Designing a minibinder against a bacterial SMI1/KNR4 family protein

The surface covered by the binder is a run of β-strands and neighbouring loops on a bacterial protein of the SMI1/KNR4 (SUKH-1) family. It presents tyrosines, a phenylalanine and a tryptophan among many acidic side chains. The starting binder, 92 residues long, lays its second and third helices across it.

Target sequence: MFNKCAIKLTIEDIQEVENLIHLNFPKDFIDHYLKYNGGVPPRTYFYMEEYETFVEISSFKSIKYKSDSEDPRIEDTYQNLSIEKNIIPKNMLPFAMDWGGNLFCMNVETEDIYIIYLDLGEVNESNGSIRFLINGFSNFLDNLEENGDE

Starting binder: SNVYEGLDPDEARVARIMLRYIRAGRGFLVFLERVFRSLRRAGLPKEEAKKVAKRLLRLFRKSRKGEFNDRSVRSLKRLARIYVRVIRRANQ

Predicted complex (target, then binder):
Amino acid sequence: MFNKCAIKLTIEDIQEVENLIHLNFPKDFIDHYLKYNGGVPPRTYFYMEEYETFVEISSFKSIKYKSDSEDPRIEDTYQNLSIEKNIIPKNMLPFAMDWGGNLFCMNVETEDIYIIYLDLGEVNESNGSIRFLINGFSNFLDNLEENGDE
Amino acid sequence: SNVYEGLDPDEARVARIMLRYIRAGRGFLVFLERVFRSLRRAGLPKEEAKKVAKRLLRLFRKSRKGEFNDRSVRSLKRLARIYVRVIRRANQ
């Protein structure tokens, strides 16, 4: 159960955003967003075995409607960072962020999930700023771990 | 200045470095990776190293939310002590 979601989407709403940014979203991503538009998952930690470190989701980005946090929507983030600034690859959909403003992205063609570090200088594979997490959006959600001690 | 009260010189140095990355935000995830690997190389079991990493992440979250308080300082000090203790044992 995701908390603090934005207004619920119709399939037409998702199709409008797909057309706006010229990307086709995978079925499991669409199915999820039809239930939960953005929000905060009940489990927020992802362990990156290859890199021996954790990343923590602060929130998922909404589509069409802004969340209570007023954070930029998926399409706003894509337009700014991919189209206008050419910082993020064009096939990467930024769907969530961590507490440092780094982005969880999905390659819409392969369905691979990445975290992109925005604080290591230029975004590229050679400096470790683009890091693979897992293949598949549903697999990503299923692999989230419990929050640390509070 | 009194943030580091009760820490020996090594512990104070570690706490200062941790706090610098927590406050700056820039490079925090790479720093976390270095802390984790350092503890693992020093012989700390994987699950114990993961607990340290999650506690550091919580402090980072608290800082980003503007909720870093006296309890956060006490937690920082404890993490610095744990880190130094692990490194010292490995060097003996």
């Amino acid at each position: 159960m995701f908390n603090k979601c934005a207004i619920k989407l119709t399939i037409e709403d998702i199709q409008e955003v797909e057309n706006l940014i010229h990307l086709n979203f995978p079925k499991d991503f669409i199915d999820h967003y039809l239930k939960y538009n953005g929000g905060v998952p009940p489990r927020t930690y992802f362990y990156m075995e290859e890199y021996e470190t954790f990343v923590e989701i602060s929130s998922f980005k909404s589509i069409k409607y802004k969340s209570d946090s007023e954070d930029p929507r998926i399409e706003d983030t894509y337009q700014n960072l991919s189209i206008e600034k050419n910082i993020i690859p064009k096939n990467m959909l930024p769907f969530a962020m961590d507490w440092g403003g780094n982005l969880f992205c999905m390659n819409v063609e392969t369905e691979d999930i990445y975290i992109i570090y925005l604080d290591l200088g230029e975004v590229n594979e050679s400096n470790g700023s683009i890091r693979f997490l897992i293949n598949g959006f549903s697999n990503f959600l299923d692999n989230l771990e419990e929050n640390g001690d509070e | 200045s009194n943030v580091y009260e009760g820490l020996d010189p090594d512990e104070a140095r570690v706490a200062r470095i941790m706090l610098r990355y927590i406050r700056a935000g820039r490079g925090f995830l790479v720093f976390l990776e270095r802390v984790f690997r350092s503890l693992r190389r020093a012989g700390l079991p994987k699950e114990e190293a993961k607990k340290v990493a999650k506690r550091l992440l919580r402090l980072f979250r608290k800082s980003r939310k503007g909720e870093f308080n006296d309890r956060s300082v006490r937690s920082l000090k404890r993490l610095a002590r744990i880190y130094v203790r692990v490194i010292r044992r490995a060097n003996q």

Computation, rather than experiment, lies behind every structure and binding outcome here. Each candidate is made from the best design so far, called the reference, and compared with it. Substitutions are always in the binder.

Candidate 1. With F36I, the predicted interface is far better than that of the starting design. In helix 2, the binder's F36 rests on target Y47 and E52, whereas isoleucine lies against target T53. Nearby, binder E33 gains packing on target Y51 and a hydrogen bond to Y117, and binder R40 reaches target E52. The smaller side chain may let the helix settle more favourably, outweighing two salt bridges lost from helix 3. F36I becomes the reference.

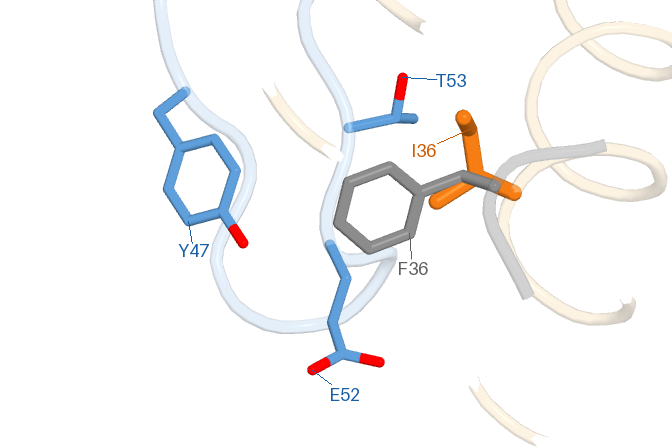
F36I with target Y47, E52 and T53; in close-ups the old side chain is gray, the new one orange and the target's residues blue. Dashes in these pictures mark polar contacts in a single prediction; the text follows the consensus of the predictions, so the two can differ.

Candidate 2. As for G27D/R64H, it is predicted to bind far worse, and no reliable bound arrangement emerges. In the reference, loop residue G27 hydrogen-bonds through its backbone to target D119, while binder R64 lies on target W99 and bonds to its backbone. Aspartate could bring like charges together, and histidine lacks arginine's reach. Either might be responsible.

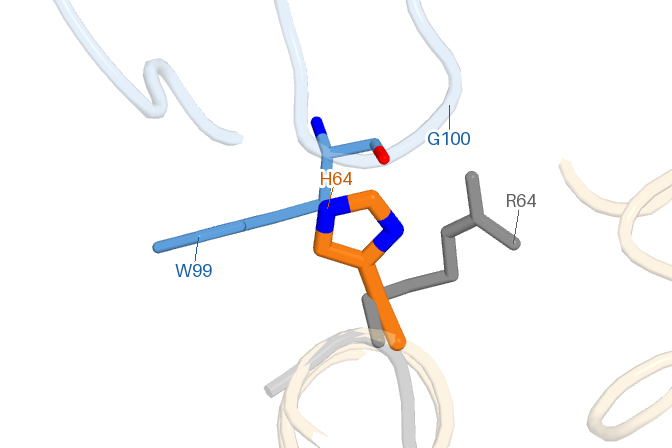
R64H with target W99 and G100.

Candidate 3. Set against the reference, K50Q/K54W/R61E comes out far worse in predicted binding, with no dependable placement on the target. All three sites lie in helix 3. The original lysines pack on target aromatics, and binder K54 and R61 form salt bridges with target E145 and E56, respectively. Removing three positive charges and adding a negative one plausibly suits this acidic surface poorly.

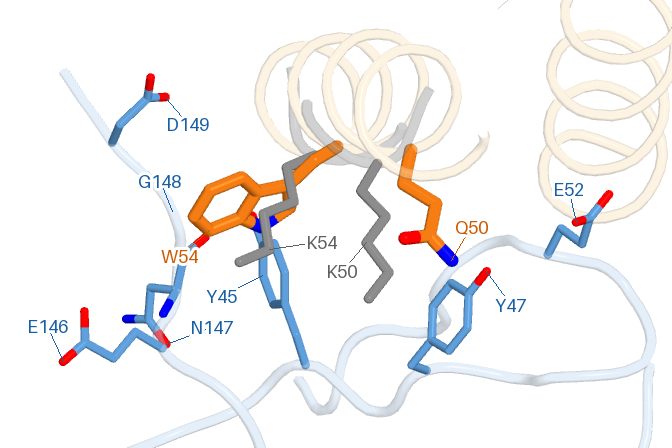
K54W and K50Q laid onto the earlier design's pose, with target Y45, Y47, E52 and E146 to D149.

Candidate 4. The predicted effect of L29M/L57F/R61M is much weaker binding. Binder M29 gives up leucine's packing on target V55 and Y117. Binder F57 spreads from target F54 onto Y45, V55 and E56, and binder M61 keeps target W99 but loses arginine's bonds to Y45 and E56. The bond from binder G27 to target D119 also disappears. Broader packing at one site apparently cannot pay for the losses elsewhere.

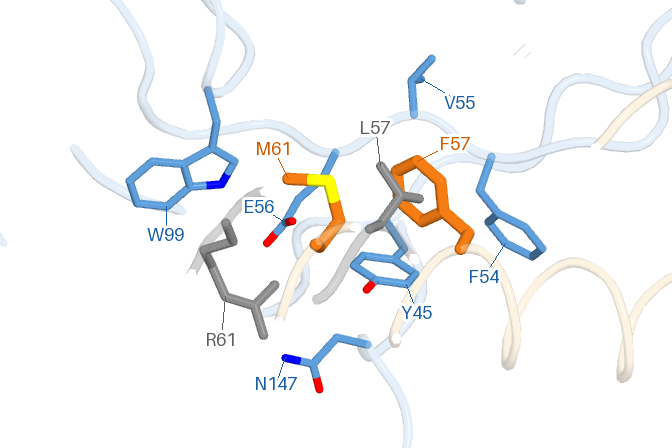
R61M and L57F with target Y45, F54, V55, E56, W99 and N147.

Candidate 5. For the binder in complex with the target, E33L/K65Y is predicted to reduce affinity sharply, and the model cannot place it with confidence. Binder E33 packs on target Y51, hydrogen-bonds to Y117 and pairs with R131; leucine can make neither polar interaction. Tyrosine also puts a bulky ring where binder K65 meets target W99, so the loss cannot be assigned to one site.

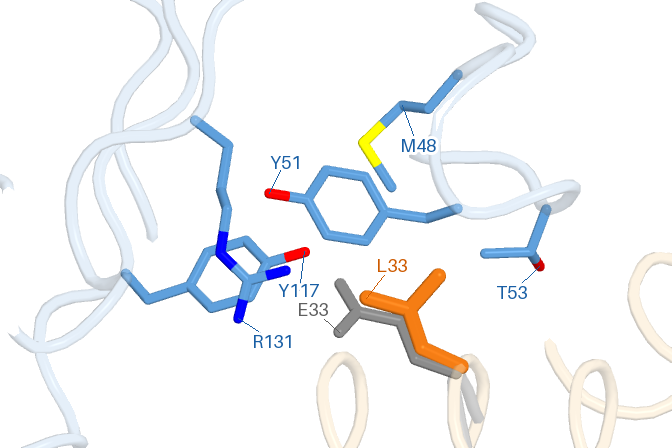
E33L laid onto the earlier design's pose, with target M48, Y51, T53, Y117 and R131.

Candidate 6. Once K65R is in the sequence, affinity is expected to stay about the same. Both side chains rest on target W99, as long cationic residues often do on an indole ring. Arginine adds no new contact, and the reference keeps lysine.

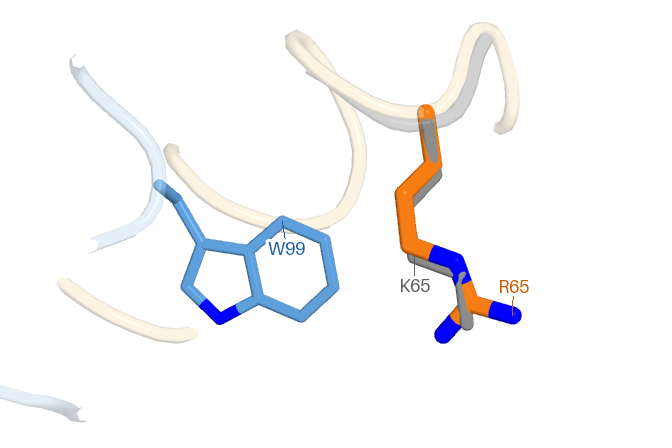
K65R with target W99.

Candidate 7. The modelled interface of K54S/K65I is about as good as that of the reference. Binder I65 still packs on target W99. Binder S54 only grazes target Y45 and F54 and loses lysine's salt bridge to E145, while binder R61 lets go of target Y45. In this pairing, then, neither that bridge nor a charge at binder position 65 seems essential. Neither substitution is kept.

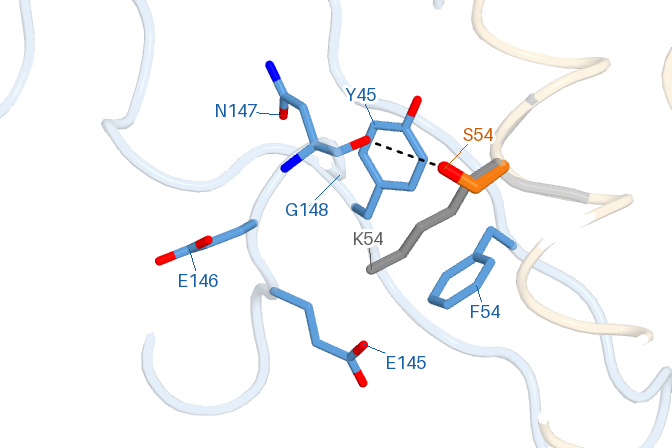
K54S with target Y45, F54 and E145 to G148.

Candidate 8. Turning to F60I/R71Q, the prediction is that it binds worse. Binder F60, in helix 3, covers target W99 and G100, but isoleucine finds no lasting contact. Binder position 71, in helix 4, has no stable partner on the target before or after. The missing ring is therefore the likelier cause, though it is not tested alone.

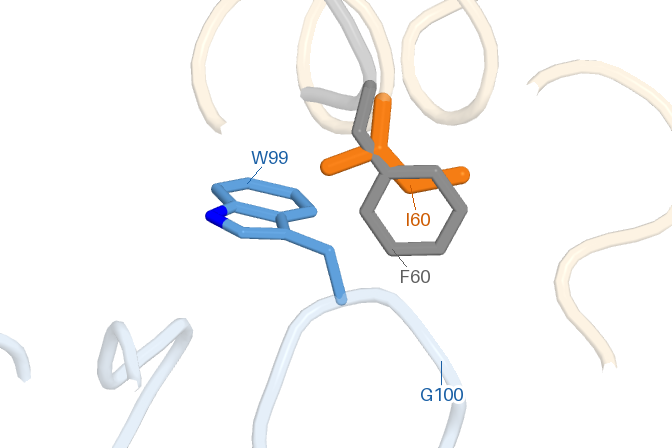
F60I with target W99 and G100.

Candidate 9. Compared with the reference, G27H/E33V/K46Y is computed to be far worse, leaving the bound geometry uncertain. Histidine adds bulk at the glycine that bonds to target D119. Valine cannot reproduce glutamate's bonds to target Y117 and R131. Tyrosine replaces a helix 3 lysine that lies on target Y47 and pairs with E49. Three polar attachments are at risk together, and their shares cannot be separated.

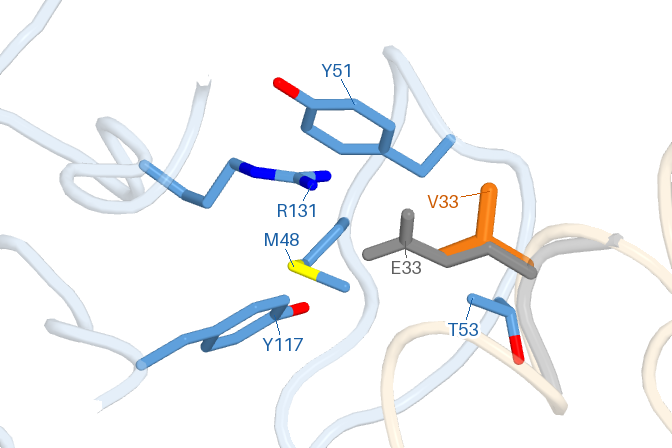
E33V laid onto the earlier design's pose, with target M48, Y51, T53, Y117 and R131.

Candidate 10. The expected effect of K50Q/R55Y/R58A is far weaker binding, again without a trustworthy model of the complex. In the reference, binder K50 packs on target Y47 and F54, but binder R55 and R58 have little or no contact. K50Q, shared with candidate 3, is one suspect. Another is the loss of three positive charges, which can attract an acidic surface without touching it.

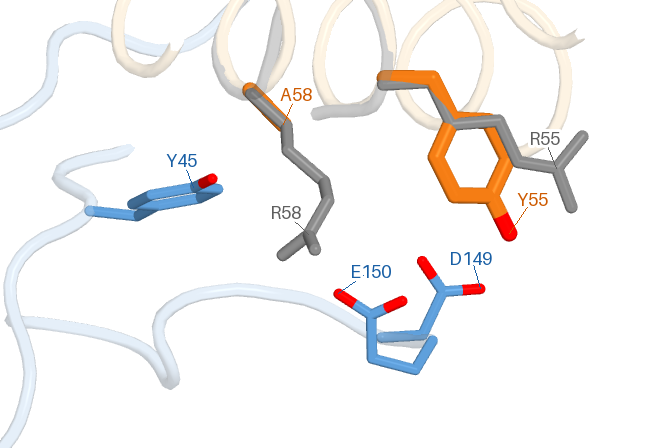
R58A and R55Y laid onto the earlier design's pose, with target Y45, D149 and E150.

Candidate 11. In the modelled complex, K54L is a strongly affinity-reducing change. Leucine keeps the packing on target Y45 and F54 and adds N147, but loses the salt bridge to E145. Binder I36 and R40 also lose their contacts. The bridge alone is a poor explanation, because serine gives it up harmlessly in candidate 7. More plausibly, a bulky hydrophobic group fits badly beside the target's polar C-terminal loop and disturbs how the binder sits.

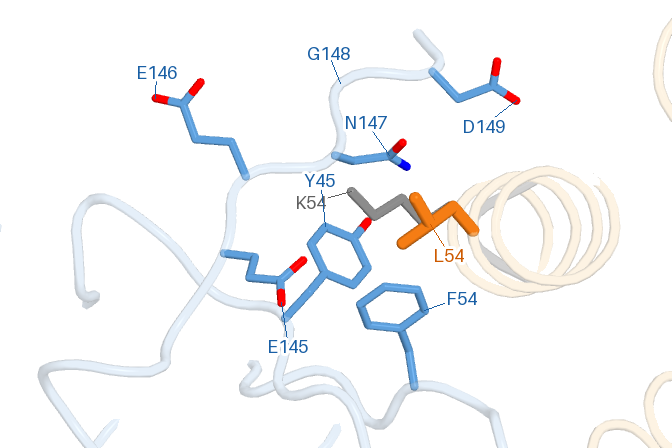
K54L with target Y45, F54 and E145 to D149.

Candidate 12. With R58Q in place, predicted affinity is essentially unchanged. Arginine only brushes target Y45, D149 and E150, while glutamine hydrogen-bonds to the backbone of D149. A new bond at the exposed rim may be worth little, since water competes for the same groups. The reference retains arginine.

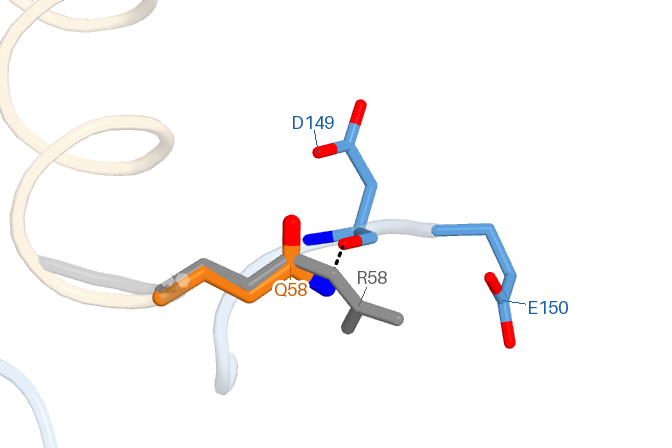
R58Q with target D149 and E150.

Candidate 13. The interface computed for L29E/L57M/R58P is worse than that of the reference. Binder E29 still touches target Y117, but leaves V55 and brings its charge close to D119. Binder M57 packs more widely, and P58 meets target G148 and D149, although proline tends to strain a helix. New contacts form with target E150 while binder V30, E33 and I36 each lose one. Repulsion and helix distortion are both reasonable explanations.

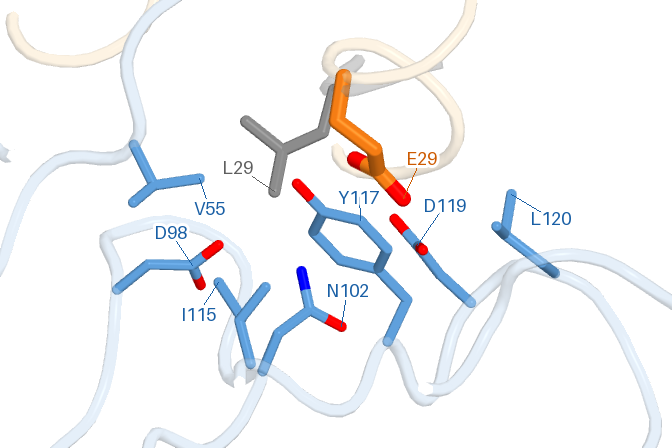
L29E with target V55, D98, N102, I115, Y117, D119 and L120.

Candidate 14. In the case of R23E/A24E/S38R, the binder is predicted to bind better. Binder positions 23 and 24 lie in helix 1 and position 38 in helix 2, and none has a persistent target contact before or after. The contacts do not explain the gain; an effect on the binder's own fold is possible. All three substitutions enter the reference.

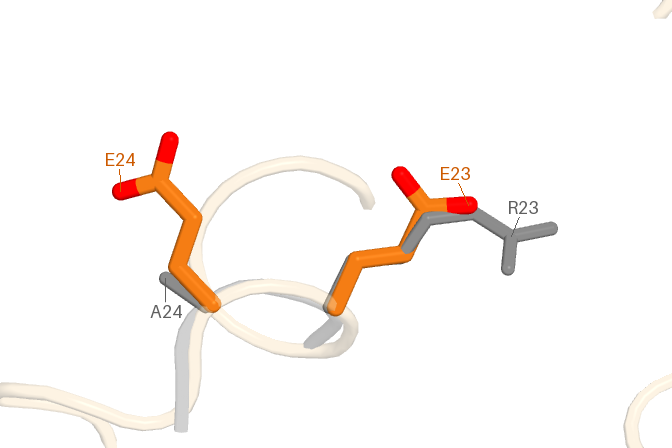
R23E and A24E, with no target residue close enough to be drawn.

Candidate 15. Relative to the updated reference, L29G/I36A/K54R is about equivalent in predicted binding. Binder G29 and A36 scarcely reach the target residues that their larger predecessors cover, Y117 for the first and E52 and T53 for the second. Binder R54 keeps the aromatic packing and swaps target E145 for D149 as its salt bridge partner. Binder E33 loses its bond to target Y117, while binder R37 and L57 gain contacts. Gains and losses may cancel, and the reference stands.

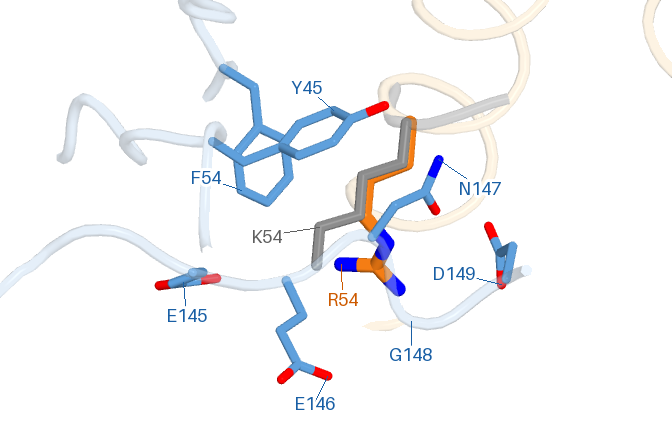
K54R with target Y45, F54 and E145 to D149.

Candidate 16. The computed consequence of R26A/I36G/K65Y is far weaker binding, with no convincing docked structure. Loop residue R26 makes only glancing contact with target D119, though its charge may help there. Glycine removes the packing of binder I36 on target E52 and T53 and could loosen helix 2. K65Y, beside target W99, recurs from candidate 5, but again it is not isolated.

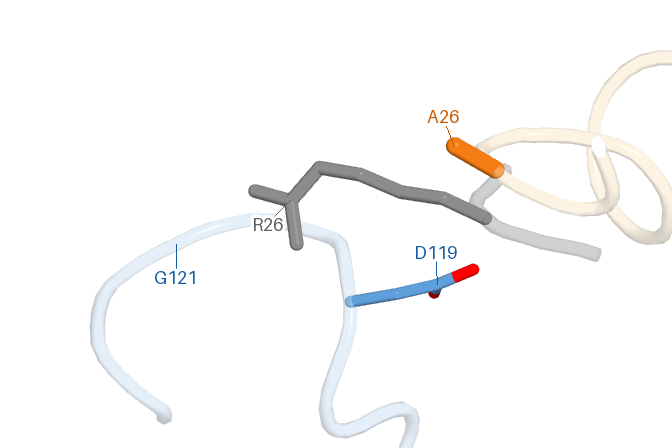
R26A with target D119 and G121.

Candidate 17. For the current reference, K65R is predicted to be an affinity-neutral change. As in candidate 6, arginine simply takes over lysine's place against target W99, and it is not carried forward.

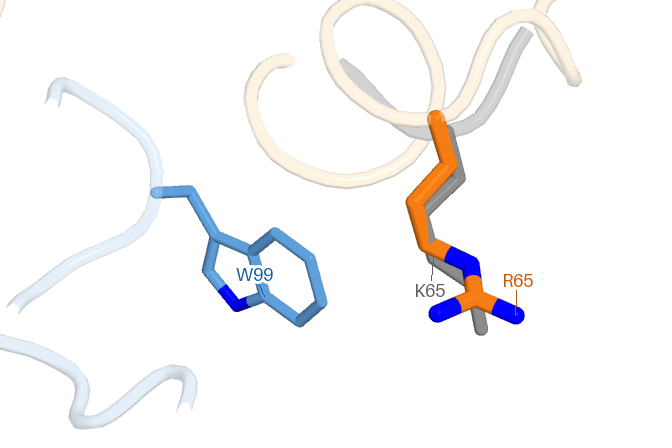
K65R with target W99.

Candidate 18. Once R38S/A53S is introduced, affinity is predicted to be higher. Binder position 38 returns to serine and still has no regular target contact. In helix 3, binder A53 hardly reaches the target strand, whereas serine packs on target T53 and hydrogen-bonds both to it and to the backbone of target F54. Binder L29 regains target V55, and binder R61 pairs with target E150. The new hydroxyl is the likelier source of the gain, although the two substitutions are not separated. Both are kept.

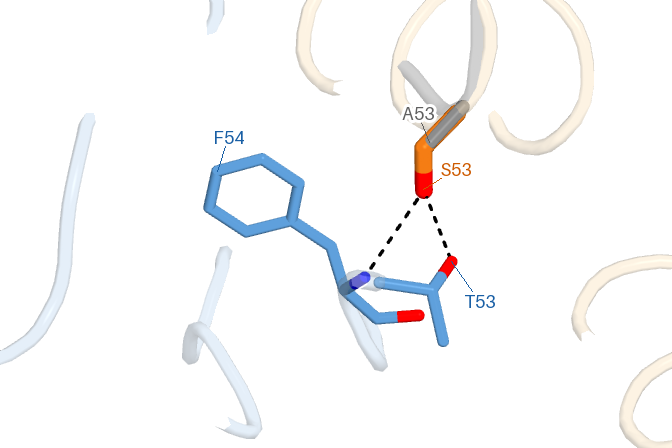
A53S with target T53 and F54.

Candidate 18 is the best design overall. It differs from the start by R23E/A24E/F36I/A53S, has a confidently modelled interface and is predicted to bind far better.

Final binder: SNVYEGLDPDEARVARIMLRYIEEGRGFLVFLERVIRSLRRAGLPKEEAKKVSKRLLRLFRKSRKGEFNDRSVRSLKRLARIYVRVIRRANQ

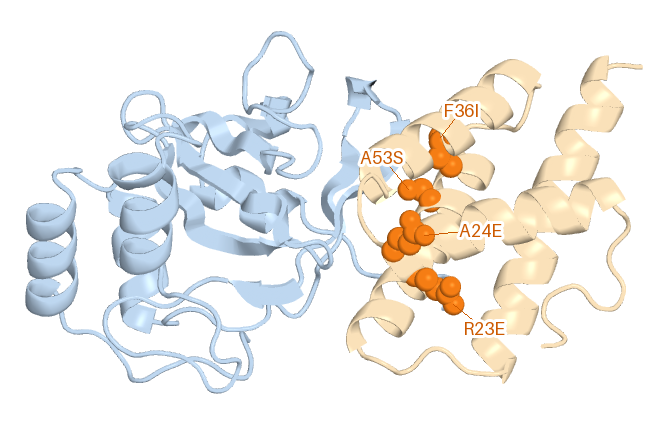
The whole final complex, with the target pale blue, the binder pale orange and the side chains that differ from the start as orange spheres.

On this target, the predictions favor a basic helix 3 laid over the aromatic and acidic patch. Binder K46, K50, K54 and R61 combine packing on aromatic rings with, in all but K50, salt bridges to target E49, E145, E56 or E150. Binder L57 covers target Y45 and F54, and a small hydroxyl at binder position 53 suits the adjoining strand. Target W99 appears to want an aromatic ring at binder position 60, with R61 and R64 alongside. Binder position 65 accepts lysine, arginine or isoleucine, and position 54 tolerates the polar residues tried.

Around helix 2, the predictions favor keeping binder G27 beside target D119, L29 and V30 against target Y117, and E33 paired with target R131. Isoleucine is preferred to phenylalanine at binder position 36, the only gain traced to a single substitution, even though I36 has no steady contact in the final model. The two glutamates in helix 1 stay without a structural explanation.

The clearest thing to avoid is leucine at binder position 54, and probably other bulky hydrophobic residues there. On the weaker evidence of combined substitutions, the predictions also disfavor acids near target D119, hydrophobic replacements for binder E33, tyrosine at binder position 65, proline within helix 3 and the removal of several positive charges from that helix at once.